# Designing a minibinder against signal peptidase I

The target was signal peptidase I from Ruminococcus.

Target sequence: MFVFTFAVNLVRVDGISMEDTLFDNDRLIIRSLFYKPKNGDIVVCSSDALGELIIKRVIALGGQHVMIDYEAGTVSVDGEVCDEPFLKYHALNDSDSFDKTFYKPEKGVYEYDVPEGYVFLMGDNRDHSNDSRRFGAVSENAVIGKAVFRFYSERAKTGKIK

Starting binder sequence: MKKEEFFKELYEEYGDENPEAIDDFEEHFNDESYQELLEVIVEEFDLKDKEEAAKVLLFLFFQEV

Backbone model:
Amino acid sequence: MFVFTFAVNLVRVDGISMEDTLFDNDRLIIRSLFYKPKNGDIVVCSSDALGELIIKRVIALGGQHVMIDYEAGTVSVDGEVCDEPFLKYHALNDSDSFDKTFYKPEKGVYEYDVPEGYVFLMGDNRDHSNDSRRFGAVSENAVIGKAVFRFYSERAKTGKIK
Amino acid sequence: MKKEEFFKELYEEYGDENPEAIDDFEEHFNDESYQELLEVIVEEFDLKDKEEAAKVLLFLFFQEV
């Protein structure tokens, strides 16, 4: 077997897109080995669209349907409204920069069918995140791992990441 | 494996190459936070106990630069 595998990686958060779940300069442990994405996980991915590593929450997996209702302030996956206790606020601003194939401004909704082998990502800081609402779902092959532990923060307690 | 033993093993494996990175990592842990990390690793990898979790953590890659 030809795999030199790291069970974990260390990363530093750069930016605000996951506030108030993760803060700028937080230091995290990322589980990489044998990781398969699950709804609700916080993941680090390489992003071809942004040319950098990103950290976002998995909202939906391949084969699932996402609906964002900006009037109701809700996110639904496969017709079930998500309980989003991690949010400080719900997304209030629809955007002209969202992919127009999927955003229907006359209905105030964004809908997306996630292809198999992909994940749909959103930042917890909903109006301050460049994510799948703009560039679509990300291949599972681009997922580096799941954020599982914060070992340093200027603003939050260390420990398990929810 | 206790925190001191874990870091001793980590220094034995990587200390010649990355002593400052190991020092930086170690300074963020006390006994309580080390045990919390082991609990998380037990959960994430579905391991038998914290001894196995500590061994899994020794497959740590320091990406310094």

All structures and outcomes were computed rather than measured, with each change judged from its predicted interface.

## The binder's strand and neighboring helices

Step 1 introduced p.Val56Ile, p.Phe61Arg and p.Val65Gln into the binder. Phe61, in its strand, had rested against target Phe6, while neither valine had a steady contact. The predicted effect was favorable for binding, and this variant became the running best.

Arg61 kept that packing and formed backbone hydrogen bonds with target Val8 and Leu10. Gln65 reached target Arg12 and Leu53, Ile56 grazed target Ala7, and the unchanged Gln63 bonded to target Asn9 and Leu10. Better pairing between the two strands probably helped, though no single replacement could be credited.

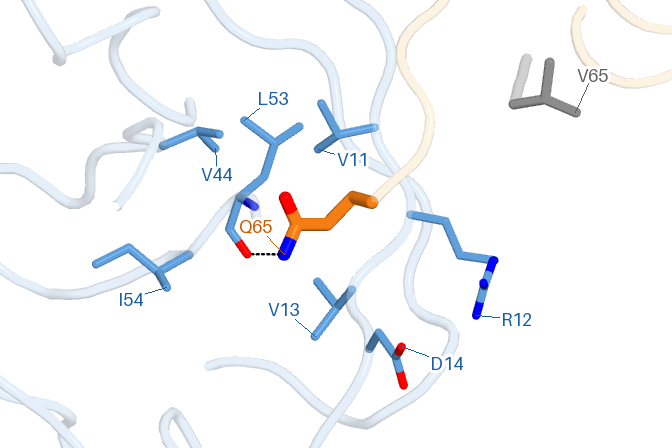
Replacement p.Val65Gln near target Arg12 and Leu53, with the old binder laid onto the new pose (old side chain gray, new one orange, target residues blue). Only one of the repeated predictions is pictured each time, with dashes for its possible hydrogen bonds; only those that persist from model to model count as bonds in the text.

Step 2 combined p.Asp24Glu, p.Phe62Glu and p.Gln65Val. Asp24 had formed a salt bridge with target Arg27, Phe62 had covered target Leu10, and Gln65 had held target Arg12 and Leu53. Against the running best, the variant ranked lower for predicted binding. Glu24 kept the bridge and Val65 found new contacts, but Glu62 hardly reached target Leu10 and binder Gln63 lost target Asn9. Putting a carboxylate where a ring had covered a leucine was a plausible cost.

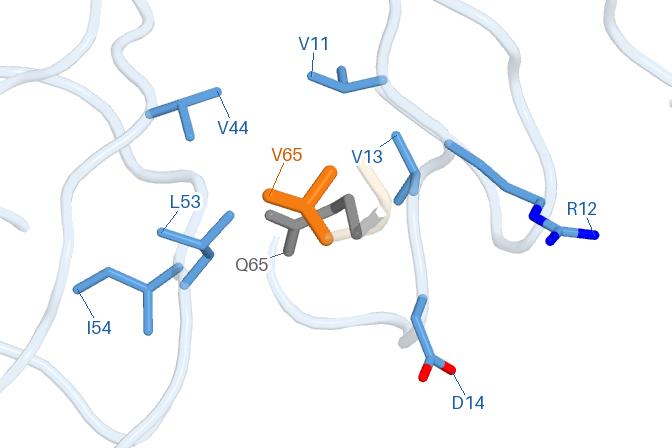
Replacement p.Gln65Val near target Val11, Arg12, Asp14 and Leu53.

Step 3 tried p.Val40Leu, p.Glu44Lys and p.Leu60Asp. Val40 had touched target Val148, Phe149 and Lys160, Glu44 had paired with target Arg31 and Lys146, and Leu60 had lain on target Val8 and Leu10. With these installed, the design was predicted to be a far inferior binder. It could not be placed reliably, so its contacts were unknown. A lysine facing positive charges and an aspartate facing hydrophobic residues were both suspects.

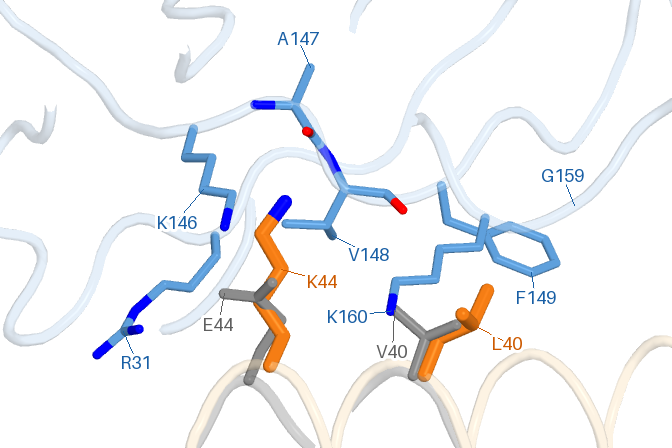
Replacements p.Glu44Lys and p.Val40Leu, laid onto the earlier pose, near target Arg31, Lys146 and Phe149.

Step 4 made p.Phe59Ser, p.Arg61Ile and p.Gln65Val. The backbones of Phe59 and Arg61 had bonded along target Ala7, Val8 and Leu10, and Gln65 had met target Arg12 and Leu53. The computed effect on binding was unfavorable. Ser59 and Ile61 only brushed the target and Val65 made no lasting contact, suggesting that the strand pairing had loosened.

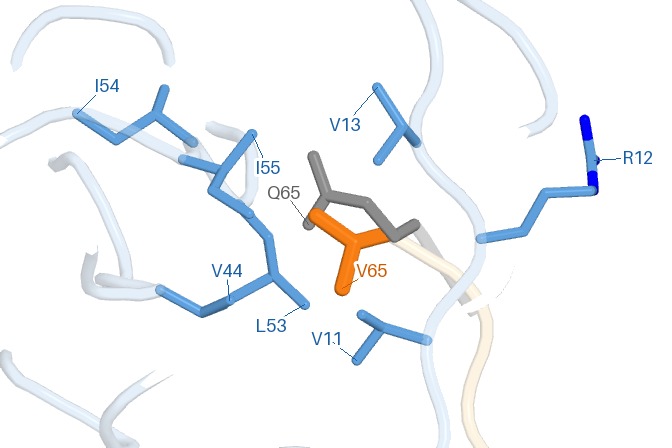
Replacement p.Gln65Val with target Val11, Arg12 and Leu53.

Step 5 brought in p.Leu37Ile, p.Ile41Gln and p.Arg61Gly. Leu37 had sat against target Ile29 and Phe149, Ile41 had grazed target Val8, and Arg61 had paired with the target strand. Compared with the running best, this variant ranked far lower for modelled binding, and no dependable pose emerged. Flexible glycine may have destabilized the strand, or the other two replacements may have disturbed the packing of the binder's third helix.

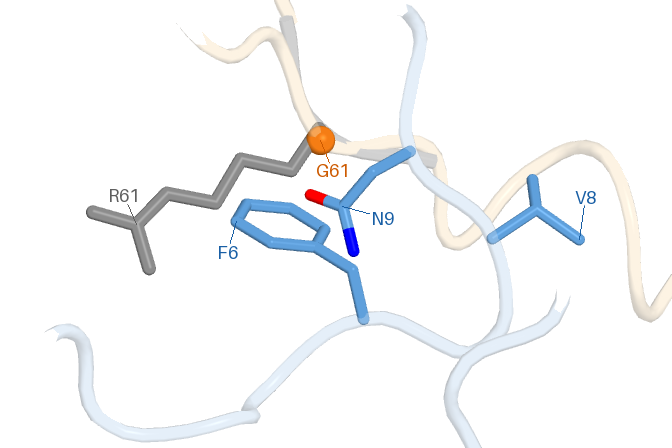
Replacement p.Arg61Gly with target Phe6, Val8 and Asn9.

Step 6 joined p.Glu9Arg, p.His28Leu and p.Asp49Asn. Of the old residues only His28 had steady partners, target Phe151 and Tyr152. The resulting design was expected to be an inferior binder. Leu28 kept both aromatic contacts, and Arg9 and Asn49 stayed off the interface. Binder Asp24 lost its salt bridge to target Arg27, a possible indirect cause that could not be traced to one replacement.

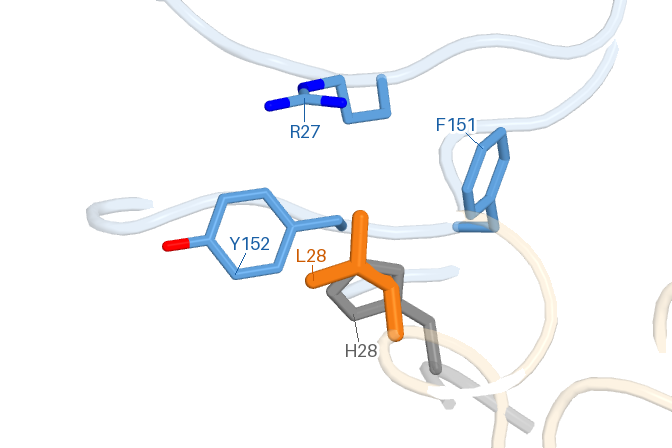
Replacement p.His28Leu near target Arg27, Phe151 and Tyr152.

Step 7 tested p.Glu43Leu, p.Glu44Gln and p.Leu60Glu. Glu43 had bridged to target Lys160 and Glu44 to target Arg31 and Lys146, while Leu60 had covered target Val8 and Leu10. The predicted effect was strongly unfavorable for binding, with no trustworthy placement of the binder. Removing two complementary charges and bringing a new one to a hydrophobic patch could each have contributed.

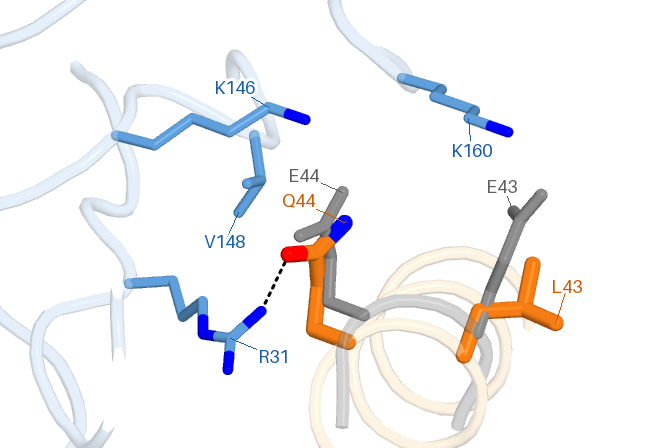
Replacements p.Glu44Gln and p.Glu43Leu with target Arg31, Lys146 and Lys160.

Step 8 applied p.Glu9Arg, p.Asp24Glu and p.Gln63Met. Glu9 had no steady partner, Asp24 had paired with target Arg27, and Gln63 had contacted target Asn9, Leu10 and Val11. The variant ranked above the running best for predicted binding, and all three replacements were carried forward.

Met63 gave up a hydrogen bond to target Asn9, but kept the packing and the backbone bond and also reached target Ile144. Glu24 preserved the salt bridge, and Arg9 remained off the interface. Nearby, binder Arg61 gained packing against target Asn9, while binder Leu60 lost target Val8. Methionine's flexible, nonpolar chain may have suited this site, although its effect was not isolated.

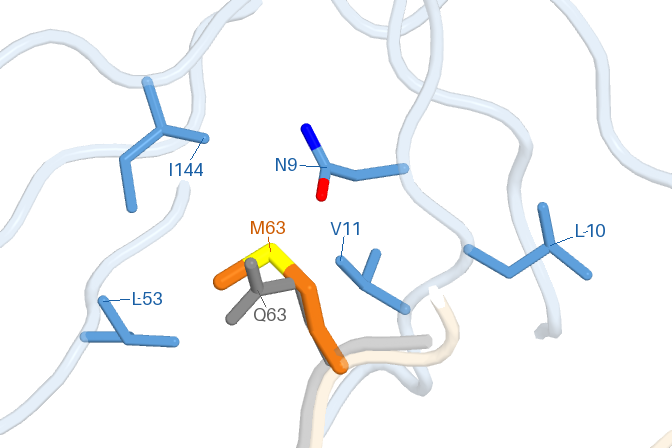
Replacement p.Gln63Met near target Asn9, Val11 and Ile144.

## The target's aromatic patch and strand edge

Step 9 introduced p.Phe29Gln, p.Glu36Gln and p.Leu37Trp. All three old residues had touched target Phe149, with Phe29 also on target Phe151 and Leu37 on target Ile29. So altered, the design was predicted to be a much poorer binder, and its pose was too uncertain to read. Tryptophan may have crowded a leucine-sized space while Gln29 withdrew hydrophobic cover.

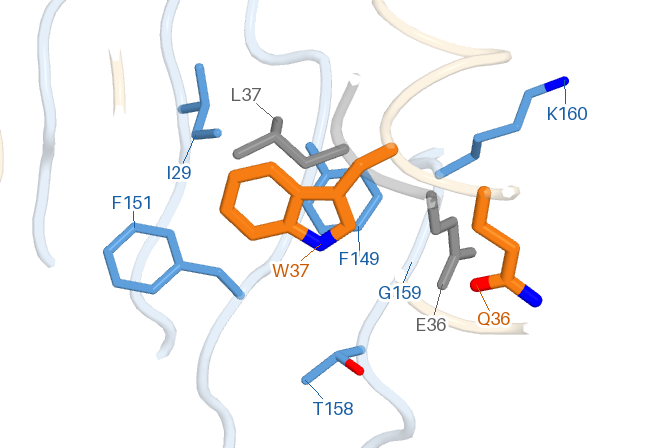
Replacements p.Leu37Trp and p.Glu36Gln with target Ile29, Phe149 and Phe151.

Step 10 combined p.Tyr11Arg, p.Arg61Thr and p.Phe62Glu. Tyr11 had no regular contact, Arg61 had engaged target Phe6, Val8, Asn9 and Leu10, and Phe62 had lain against target Leu10. The modelled effect was unfavorable for binding. The binder shifted, leaving Thr61 just brushing target Thr5 and Arg11 and Glu62 without partners, and its Phe59 lost its backbone bonds to the target. As in step 2, glutamate seemed a poor substitute for the ring at position 62.

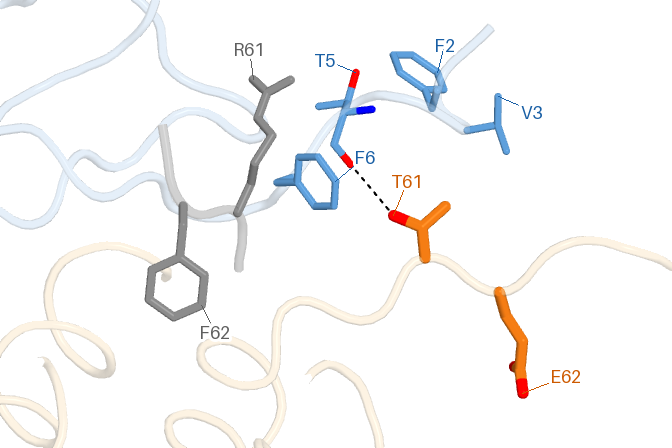
Replacements p.Arg61Thr and p.Phe62Glu near target Thr5 and Phe6, with the old binder laid onto the new pose.

Step 11 made p.Glu36Asp, p.Arg61Ser and p.Gln65Ala. Glu36 had leaned on target Phe149, Arg61 on the target strand and Gln65 on target Leu53. Set against the running best, the variant ranked lower for computed binding. Asp36 kept its contact, Ser61 kept the strand pairing, and Ala65 added backbone bonds to target Arg12 and Asp14. However, binder Leu37 lost target Ile29, and binder Leu60 traded target Leu10 for Val8. These mixed changes did not clearly explain the result.

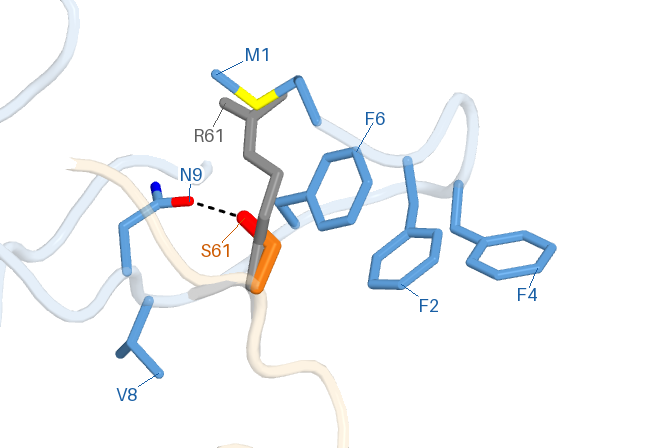
Replacement p.Arg61Ser near target Phe6, Val8 and Asn9.

Step 12 tested p.Arg61Asn alone. The arginine had packed against target Phe6 and Asn9 and bonded through its backbone to target Val8 and Leu10. With asparagine installed, the design was predicted to be a roughly equivalent binder, and the running best kept Arg61. Asn61 retained the backbone bonds, the contact with target Phe6 and a hydrogen bond to target Asn9. Arginine's charge and length therefore appeared dispensable here.

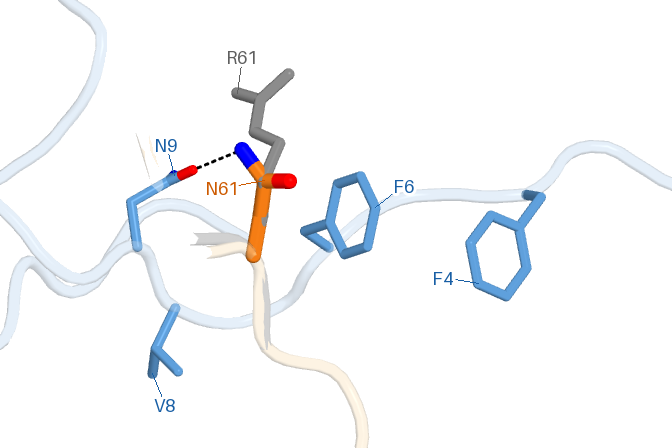
Replacement p.Arg61Asn near target Phe4, Phe6, Val8 and Asn9.

Step 13 tried p.Phe29Ile, p.Phe45Lys and p.Leu57Ile. Phe29 had covered target Phe149 and Phe151, Phe45 had nestled among target Ala7, Val8, Arg31 and Leu33, and Leu57 had touched target Val8. The expected effect on binding was strongly unfavorable. Ile57 kept its partner and Ile29 kept only target Phe151. Lys45 bonded to the backbone of target Leu33 but brought a positive charge close to target Arg31. Repulsion and lost hydrophobic packing were the likely costs.

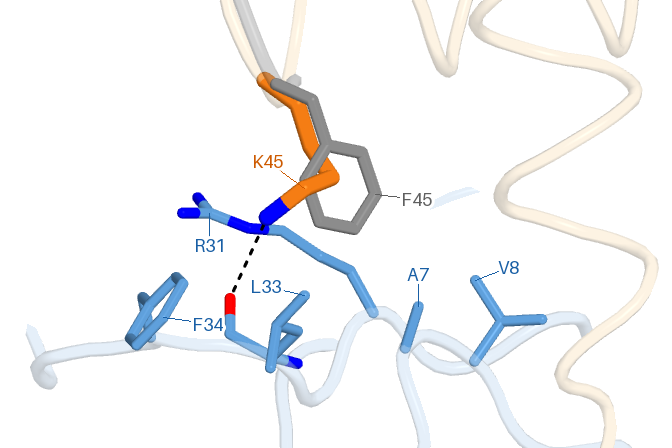
Replacement p.Phe45Lys near target Ala7, Val8, Arg31 and Leu33.

Step 14 joined p.His28Tyr, p.Phe29Leu and p.Arg61Met. His28 and Phe29 had together covered target Phe149, Phe151 and Tyr152, and Arg61 had paired with the target strand. The variant ranked below the running best for predicted binding. Tyr28 kept its contacts and Leu29 touched only lightly. The pose moved, Met61 had no steady partner and binder Phe59 lost its backbone bonds to the target, so disrupted strand pairing was a likely cause.

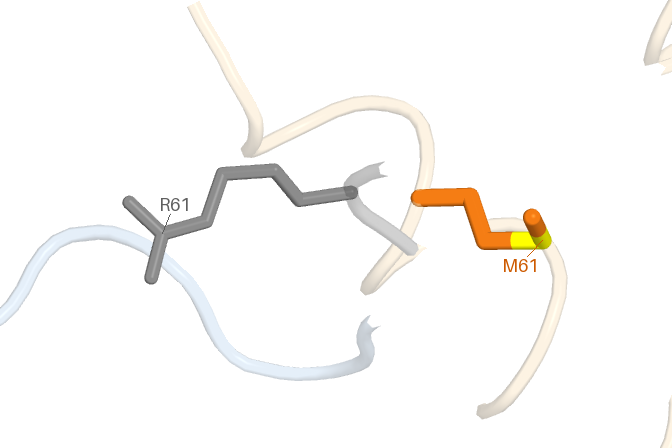
Replacement p.Arg61Met, with the old binder laid onto the new pose and no target residue close enough to draw.

## Side-chain packing along the helices and strand

Step 15 made only p.Leu37Ile, where leucine had contacted target Ile29 and Phe149. With this isomer in place, the design was modelled as an inferior binder. Ile37 kept both partners, but binder Phe25 lost target Ile29 and binder Phe29 lost target Phe149. Isoleucine branches next to the backbone and suits helices less well than leucine, which may have unsettled its neighbors.

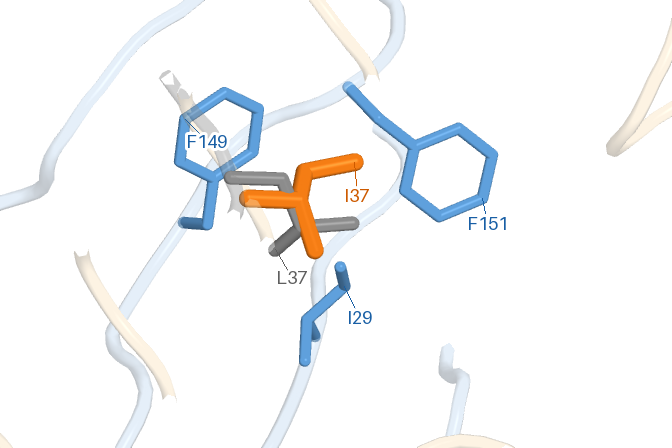
Replacement p.Leu37Ile near target Ile29, Phe149 and Phe151.

Step 16 made only p.Leu60Val, where leucine had contacted target Leu10. The predicted effect was favorable for binding, and Val60 entered the running best. It touched both Val8 and Leu10 of the target. Branching next to the backbone favors strands, so valine probably supported the local shape while fitting this hydrophobic pair better.

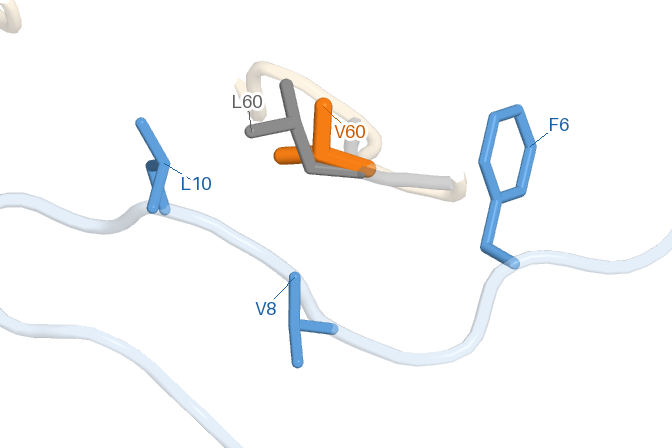
Replacement p.Leu60Val near target Phe6, Val8 and Leu10.

Step 17 applied p.Glu44Asp, p.Phe59Val and p.Phe62Tyr. Glu44 had bridged to target Arg31 and Lys146 and packed against target Lys146 and Val148. Phe59 had lain along target Phe6, Ala7 and Val8, and Phe62 on target Leu10. Against the running best, the variant ranked far lower for computed binding.

Asp44 kept both salt bridges but now packed against target Arg31 instead, and binder Phe45 lost target Ala7. Val59 and Tyr62 retained the old contacts. The shorter acid may have fitted less well, but such modest changes did not explain so large a drop.

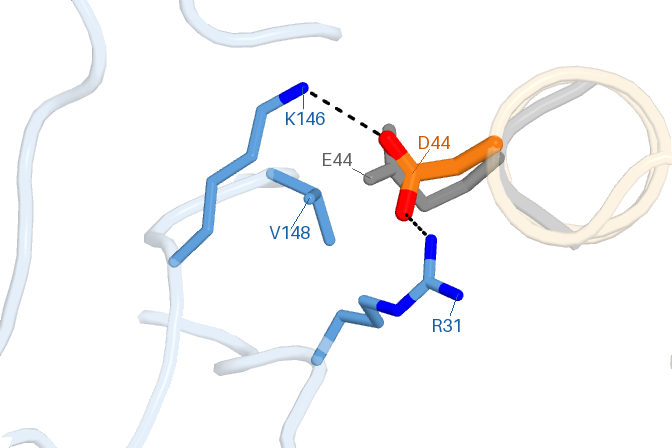
Replacement p.Glu44Asp near target Arg31, Lys146 and Val148.

Step 18 combined p.His28Leu, p.Phe29Leu and p.Glu64Pro. His28 had rested on target Phe151 and Tyr152 and Phe29 on target Phe149 and Phe151, while Glu64 had no steady partner. With these installed, the design was predicted to be a superior binder and became the running best.

Leu28 kept both contacts, Leu29 only skimmed its two rings, Pro64 stayed free of the target, and binder Met63 lost target Ile144. The contacts did not explain the gain. Proline may have stiffened the tail, but this was not isolated, and each leucine had earlier appeared in a lower-ranked combination.

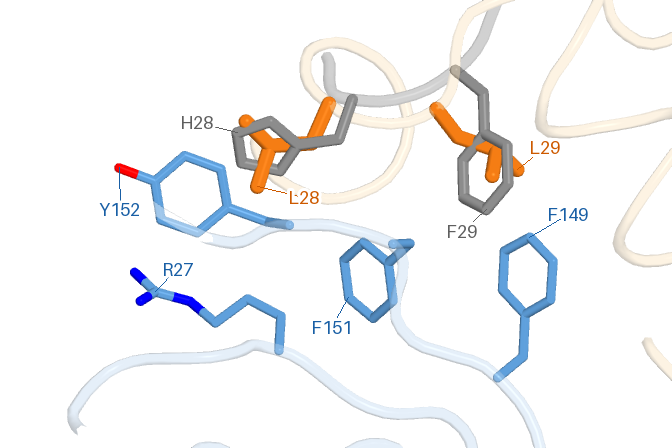
Replacements p.His28Leu and p.Phe29Leu near target Phe149, Phe151 and Tyr152.

## The whole interface

The design from step 18 was the best overall and ranked far above the start for predicted binding. It carried p.Glu9Arg, p.Asp24Glu, p.His28Leu, p.Phe29Leu, p.Val56Ile, p.Leu60Val, p.Phe61Arg, p.Gln63Met, p.Glu64Pro and p.Val65Gln.

Final binder sequence: MKKEEFFKRLYEEYGDENPEAIDEFEELLNDESYQELLEVIVEEFDLKDKEEAAKILLFVRFMPQ

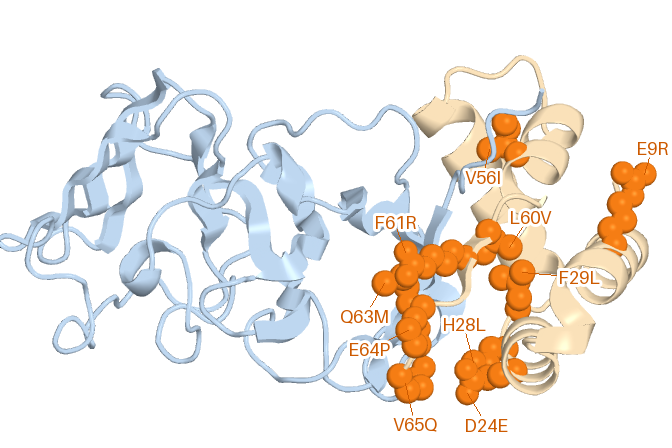
The final complex, with the target pale blue, the binder pale orange and side chains that differ from the start as orange spheres.

The predictions favored a binder whose residues 59 to 63 paired, backbone to backbone, with target Ala7, Val8 and Leu10. Valine was preferred to leucine at binder position 60, and arginine and asparagine served about equally at 61. The best design also had phenylalanine at 59 and 62 and methionine at 63.

Beside the strand, they favored hydrophobic cover from binder Phe25, Leu28, Leu37 and Val40 over target Ile29, Val148, Phe149, Phe151 and Tyr152, with binder Phe45 against target Ala7, Arg31 and Leu33. Glutamates at binder positions 24, 43 and 44 matched the positive charges of target Arg27, Lys160, and the Arg31 and Lys146 pair, respectively.

The predictions argued directly against isoleucine at binder position 37. Less certainly, because those replacements came in groups, they disfavored acids at 60 or 62, lysine at 45, tryptophan at 37, and shortening, neutralizing or reversing the charge of Glu44, along with changes that loosened the strand pairing.